# Nanobody variants against UPF0235 protein DRQ04_00630

Target, UPF0235 protein DRQ04_00630: MESVIRFRVKPGAGRNRVLGVDELGIVHVEIKEPPQKGKANRELIRFLARLTGIDREKIRIKSGLTSRDKRIAFEGADRETVLSRIIG

Starting nanobody, numbered sequentially along the chain: EVQLQASGGGFVQPGGSLRLSCAASGSLFSLLPMGWFRQAPGKEREFVSAINRNSGGTSYYADSVKGRFTISRDNSKNTVYLQMNSLRAEDTATYYCAPAIRPDDEWKPLYWGQGTQVTVSS

All structures and effects on binding were computed, not measured.

1. Two CDR1 mutations were made in the nanobody, leucine 31 to glycine and proline 33 to glutamine. Leu31 had rested on target Gly20 and formed a backbone hydrogen bond with Val21, while Pro33 lay against target Val21 and Asp22. Compared with the starting baseline, the variant showed a large loss of predicted affinity. It could not be placed reliably on the target. Both mutations may have loosened the loop that meets this target strand.

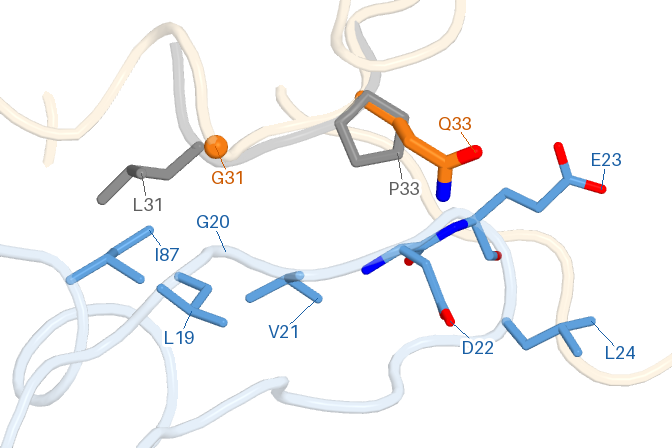
Leucine 31 to glycine and proline 33 to glutamine, overlaid on the baseline pose near target Gly20, Val21 and Asp22, with old side chains gray, new ones orange and target residues blue. Here and below, any dashes link polar atoms that lie close in one sampled model; the description keeps to bonds found in a majority of the models.

2. Asparagine 52 in CDR2, which lay against Glu23 in a target loop and hydrogen-bonded to it, was changed to serine. This left the modelled binder about as sticky as before, and the baseline stayed. Ser52 only grazed Glu23, so that hydrogen bond seemed dispensable, perhaps because binder Tyr60, Arg102 and Trp107 also engaged the glutamate.

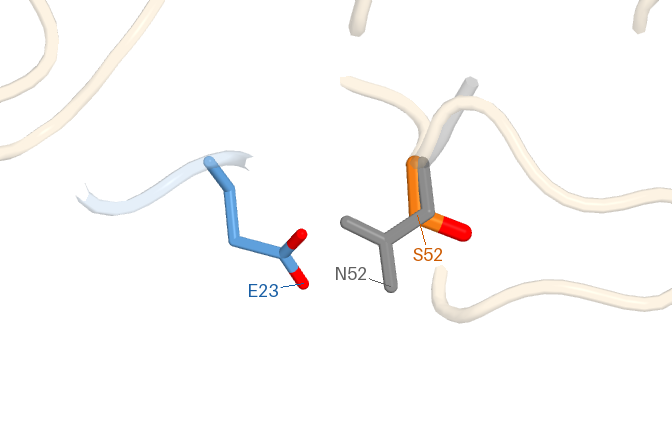
Asparagine 52 to serine, beside target Glu23.

3. CDR3 received isoleucine 101 to phenylalanine and leucine 110 to valine. Ile101 had touched target Gly25, and Leu110 had touched Leu83 on the target helix. The pair was predicted to make a worse binder. No dependable pose emerged. Both side chains stayed hydrophobic, suggesting that shape mattered at one or both positions.

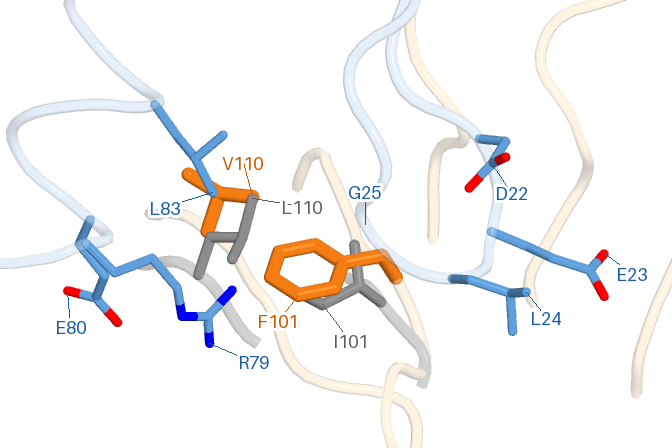
Isoleucine 101 to phenylalanine and leucine 110 to valine, with target Gly25, Arg79 and Leu83.

4. Tryptophan 107 in CDR3, which lay against target Glu23, was mutated to histidine. Following this mutation, the predicted complex was much less stable, and its arrangement was uncertain. The smaller, more polar ring probably could not replace the broad indole surface covering the glutamate.

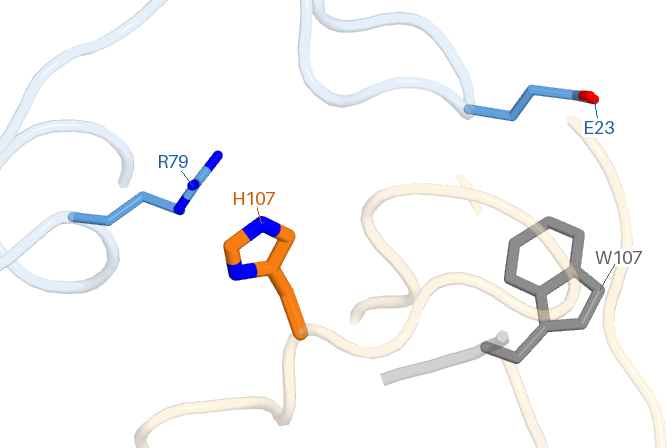
Tryptophan 107 to histidine, overlaid on the baseline pose near target Glu23 and Arg79.

5. Leucine 32 in CDR1 was changed to isoleucine. The leucine had spanned Val21 on the target strand and Ile87 on the helix. Bearing this mutation, the nanobody was predicted to bind more strongly, and it became the baseline. Ile32 kept both partners, and binder Tyr111 gained a contact with target Ser84. Branching closer to the backbone may have seated the nanobody better on this hydrophobic patch.

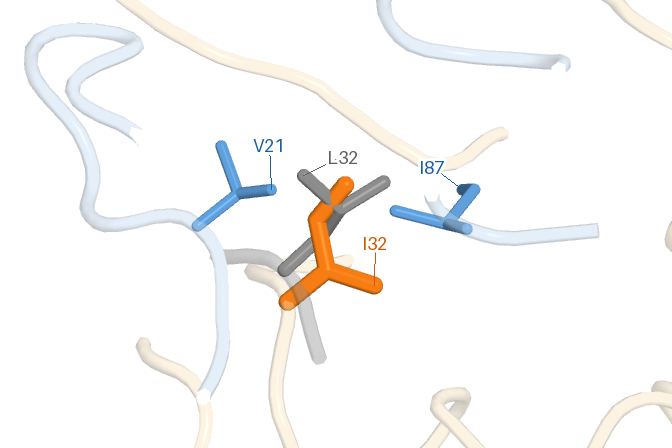
Leucine 32 to isoleucine, with target Val21 and Ile87.

6. Proline 33 to alanine was combined with arginine 53 to tryptophan in CDR2. In the new baseline, Pro33 touched target Asp22 and Glu23, and Arg53 hydrogen-bonded to the backbone of target Val21. Relative to that baseline, the variant lost predicted affinity. Ala33 only brushed Val21, while Trp53 kept the hydrogen bond and spread over target Gly20, Val21 and Asp22. The added aromatic surface apparently did not cover the cost of the pair.

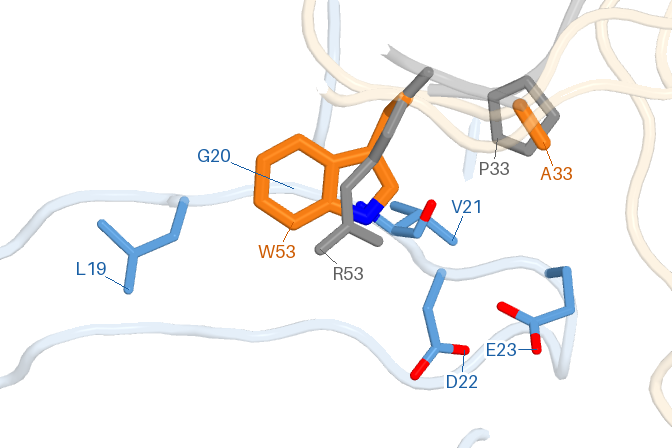
Proline 33 to alanine and arginine 53 to tryptophan, along target Gly20 to Glu23.

7. Proline 33 to alanine was then made alone, replacing the ring that touched target Asp22 and Glu23. It rendered the modelled binder far less sticky, with no trustworthy pose. This baseline probably relied on the proline's contacts or stiffness, and Trp53 seemed to have softened the loss in the previous variant.

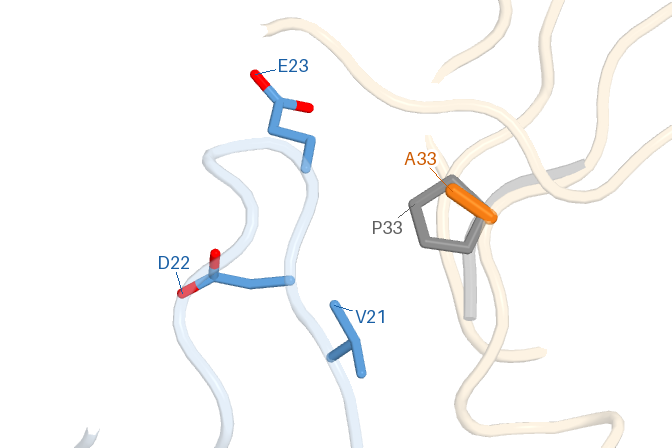
Proline 33 to alanine, overlaid on the baseline pose near target Val21, Asp22 and Glu23.

8. Proline 109 in CDR3, only in marginal contact with Glu80 on the target helix, was mutated to glutamine. The prediction was a much worse binder, whose position on the target was unresolved. So small a contact did not explain the loss. The proline may instead have held CDR3 in shape.

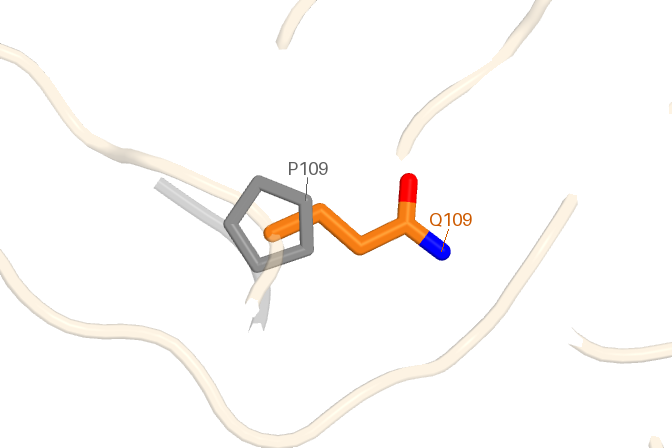
Proline 109 to glutamine, overlaid on the baseline pose, with no target residue close enough to draw.

9. Leucine 110, which sat against target Glu80 and Leu83, was shortened to alanine. After this mutation the computed complex was far less stable and had no well-defined pose. A methyl group was probably too short to reach the helix and bury its exposed leucine.

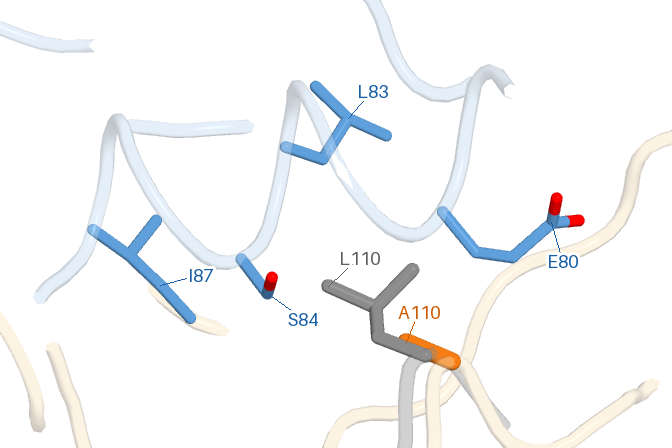
Leucine 110 to alanine, overlaid on the baseline pose near target Glu80, Leu83 and Ser84.

10. Arginine 102 in CDR3 was changed to glutamine. The arginine had lain against target Glu23, forming both a salt bridge and a backbone-to-backbone hydrogen bond with it. With glutamine, the nanobody was expected to bind much less strongly, and no reliable complex was obtained. Glutamine could in principle keep the backbone bond, so the lost positive charge and reach were the likelier causes.

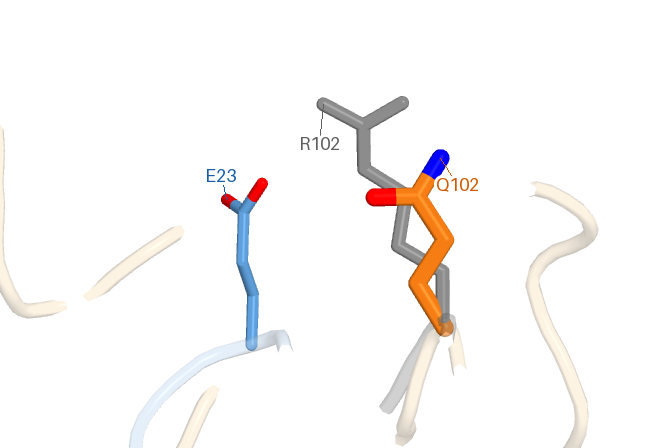
Arginine 102 to glutamine, overlaid on the baseline pose beside target Glu23.

11. CDR1 received leucine 28 to asparagine and proline 33 to histidine. Leu28 had touched target Ile87, and Pro33 target Asp22 and Glu23. Against the baseline, predicted affinity fell sharply, and the binding mode was left uncertain. A polar amide would be a poor partner for isoleucine, but losing the proline could also have accounted for the result.

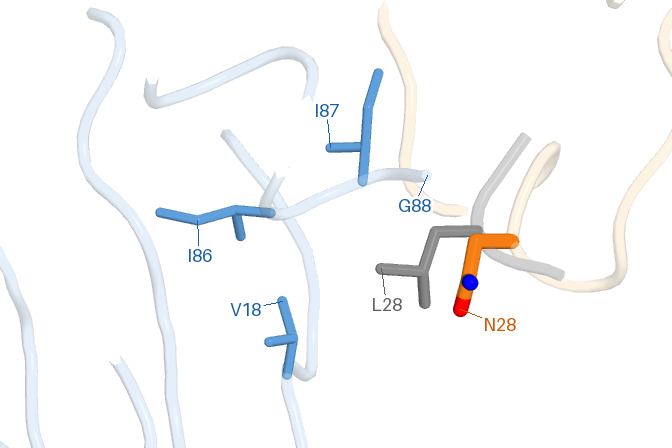
Leucine 28 to asparagine, from the variant also carrying proline 33 to histidine, overlaid on the baseline pose near target Val18, Ile87 and Gly88.

12. Leucine 28, resting on target Ile87 at the end of the helix, was mutated to tryptophan. This made the modelled binder stickier, and the variant became the baseline. Trp28 kept Ile87 and reached the target's terminal Gly88, while binder Leu31 also came into contact with Ile87. The larger ring probably buried more of this hydrophobic corner.

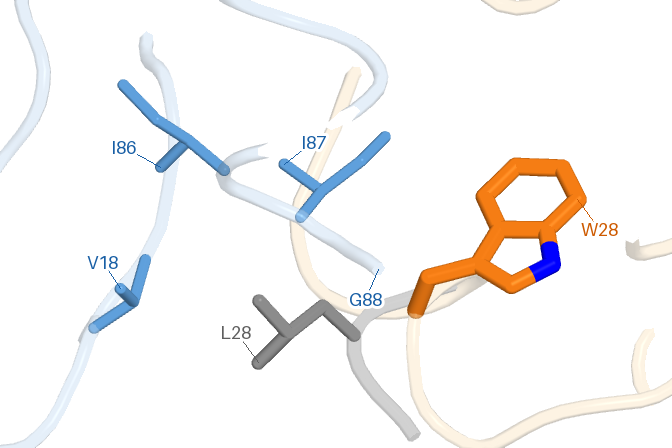
Leucine 28 to tryptophan, with target Val18, Ile87 and Gly88.

13. Proline 33 to methionine was paired with arginine 53 to proline. Pro33 had touched target Asp22 and Glu23, while Arg53 lay on target Gly20 and hydrogen-bonded to the Val21 backbone. The result was a far worse predicted binder. Met33 retained only Glu23, and Pro53 had no lasting target contact. Binder Trp28 also lost Gly88, Leu31 lost Ile87, and Asn52 lost its hydrogen bond to Glu23. Proline cannot donate a hydrogen bond and may have distorted CDR2, though the two mutations were not separated.

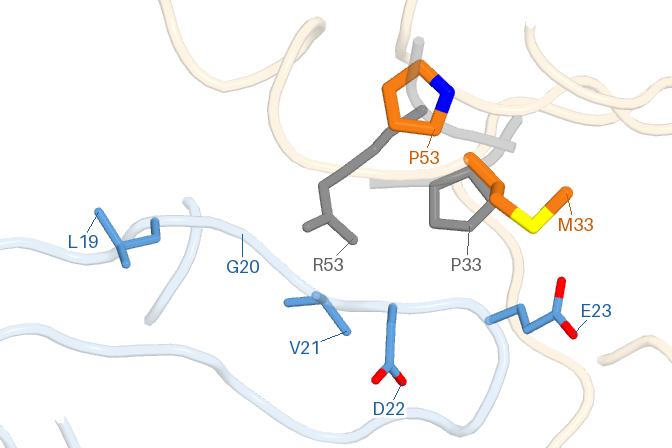
Proline 33 to methionine and arginine 53 to proline, along target Gly20 to Glu23.

14. Proline 33 to alanine was combined with tyrosine 111 to leucine in CDR3. Pro33 had touched target Asp22 and Glu23, and Tyr111 had rested on target Ser84. Following these mutations the predicted complex was more stable, and both were carried into the baseline. Ala33 made no lasting contact, and Leu111 only skimmed Ser84. Elsewhere, binder Val2 gained target Ile87 and Leu110 gained Ser84, while Trp28 lost Gly88, Leu31 lost Ile87, and Arg53 lost its hydrogen bond to Val21. The smaller side chains may have let the nanobody settle differently against the helix. Ala33 alone had fared badly before Trp28 was present, so its effect appeared to depend on context, and neither mutation could be credited separately.

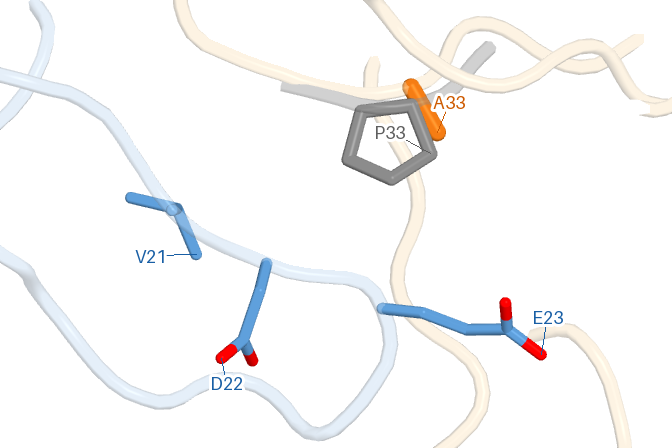
Proline 33 to alanine, from the variant also carrying tyrosine 111 to leucine, near target Val21, Asp22 and Glu23.

15. CDR3 received proline 99 to leucine and leucine 111 to phenylalanine. The old residues had made only glancing contacts, with target Ile87 and Ser84 respectively. Carrying both mutations, the nanobody was predicted to bind far less strongly. Neither new side chain held a target contact. Binder Ile101 and Pro103 lost target Arg79, and Leu110 lost Ser84, suggesting that changes at the base of CDR3 had shifted the loop along the helix.

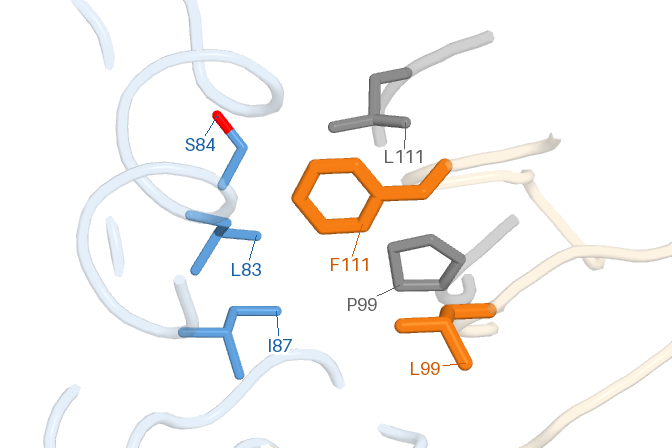
Proline 99 to leucine and leucine 111 to phenylalanine, with target Leu83, Ser84 and Ile87.

16. Leucine 31 to methionine was made with proline 109 to valine. Leu31 had covered target Gly20 and paired with the Val21 backbone, whereas Pro109 scarcely reached target Glu80. Compared with the baseline, the variant showed a large drop in computed affinity and could not be positioned with confidence. The earlier loss with Gln109 made the proline a suspect, but methionine may also have fitted the strand poorly.

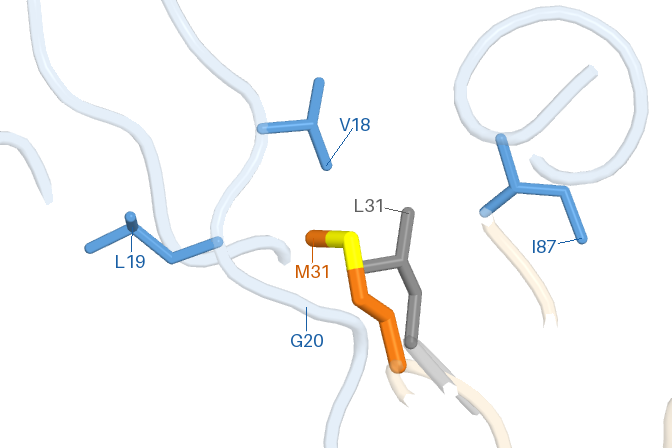
Leucine 31 to methionine, from the variant also carrying proline 109 to valine, overlaid on the baseline pose near target Leu19, Gly20 and Ile87.

17. Leucine 111, lightly touching target Ser84, was changed to asparagine. This left the modelled binder much less sticky, without a settled pose. The faint contact did not account for that. Leucine and the original tyrosine both offer nonpolar surface, which may have supported the base of CDR3 in a way the amide could not.

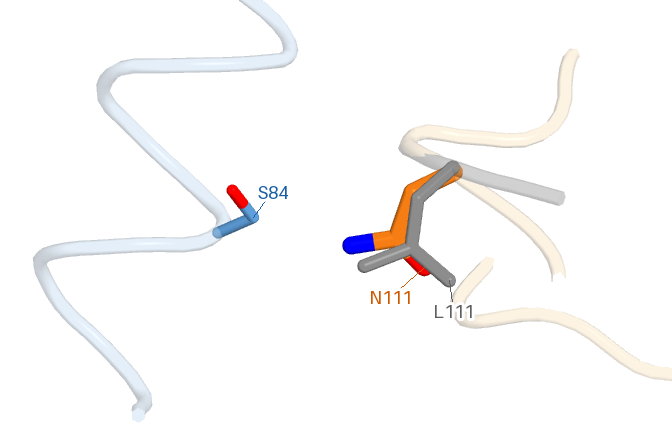
Leucine 111 to asparagine, overlaid on the baseline pose beside target Ser84.

18. Isoleucine 101 to glycine was paired with leucine 110 to lysine. By now Ile101 contacted target Gly25, Arg79 and Leu83, and Leu110 contacted target Glu80, Leu83 and Ser84. The variant was predicted to be a much worse binder, with no credible pose. Together the mutations probably stripped the hydrophobic cover from Leu83, and any attraction between lysine and Glu80 did not compensate.

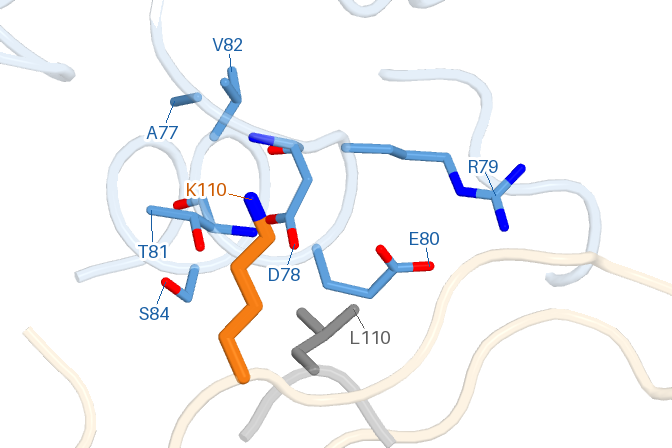
Leucine 110 to lysine, from the variant also carrying isoleucine 101 to glycine, overlaid on the baseline pose near target Arg79, Glu80 and Ser84.

19. Isoleucine 101 to glutamate was combined with proline 109 to valine. Ile101 had lain among target Gly25, Arg79 and Leu83, and Pro109 at the fringe of target Glu80. With these mutations the computed complex was far less stable, and its geometry was uncertain. Burying a carboxylate beside Leu83 would be costly even with Arg79 nearby, although the missing proline offered another explanation.

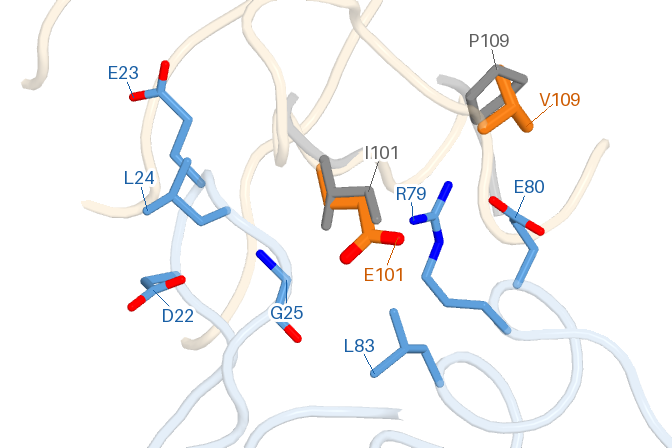
Isoleucine 101 to glutamate and proline 109 to valine, overlaid on the baseline pose near target Gly25, Arg79, Glu80 and Leu83.

The best design was variant 14, which carried leucine 28 to tryptophan, leucine 32 to isoleucine, proline 33 to alanine and tyrosine 111 to leucine. It was predicted to bind far better than the starting nanobody, with a confidently modelled interface.

Final sequence: EVQLQASGGGFVQPGGSLRLSCAASGSWFSLIAMGWFRQAPGKEREFVSAINRNSGGTSYYADSVKGRFTISRDNSKNTVYLQMNSLRAEDTATYYCAPAIRPDDEWKPLLWGQGTQVTVSS

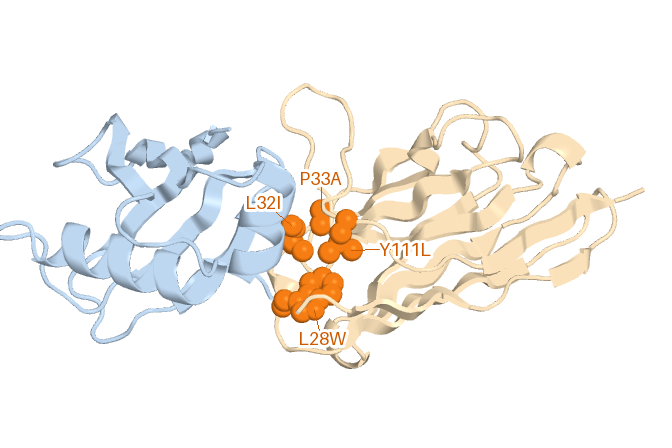
The whole final complex, with the target pale blue, the binder pale orange and the side chains that differ from the start as orange spheres.

The predictions favored hydrophobic cover for the target helix and its neighboring strand. Binder Val2, Trp28 and Ile32 gathered around target Ile87, with a large aromatic preferred to leucine at 28 and isoleucine preferred at 32. Binder Ile101 and Leu110 covered target Leu83, and Pro103 met Arg79. Medium-sized aliphatic residues suited 101 and 110, since every variant that resized or charged them lost ground, though only Ala110 was tested alone.

Along the strand, the final design kept binder Leu31 and Arg53 against target Gly20, with Leu31 paired to the Val21 backbone. At target Glu23, the predictions favored a positive charge from binder Arg102 and a broad ring from Trp107. Binder Tyr60 and Asn52 added hydrogen bonds there, although serine served about as well at 52.

The predictions argued against small or polar replacements at the hydrophobic contacts, against a polar amide at binder position 111, and against removing Pro109 despite its minimal contact. Replacing binder Pro33 was favorable only with alanine, alongside Leu111 and with Trp28 already present.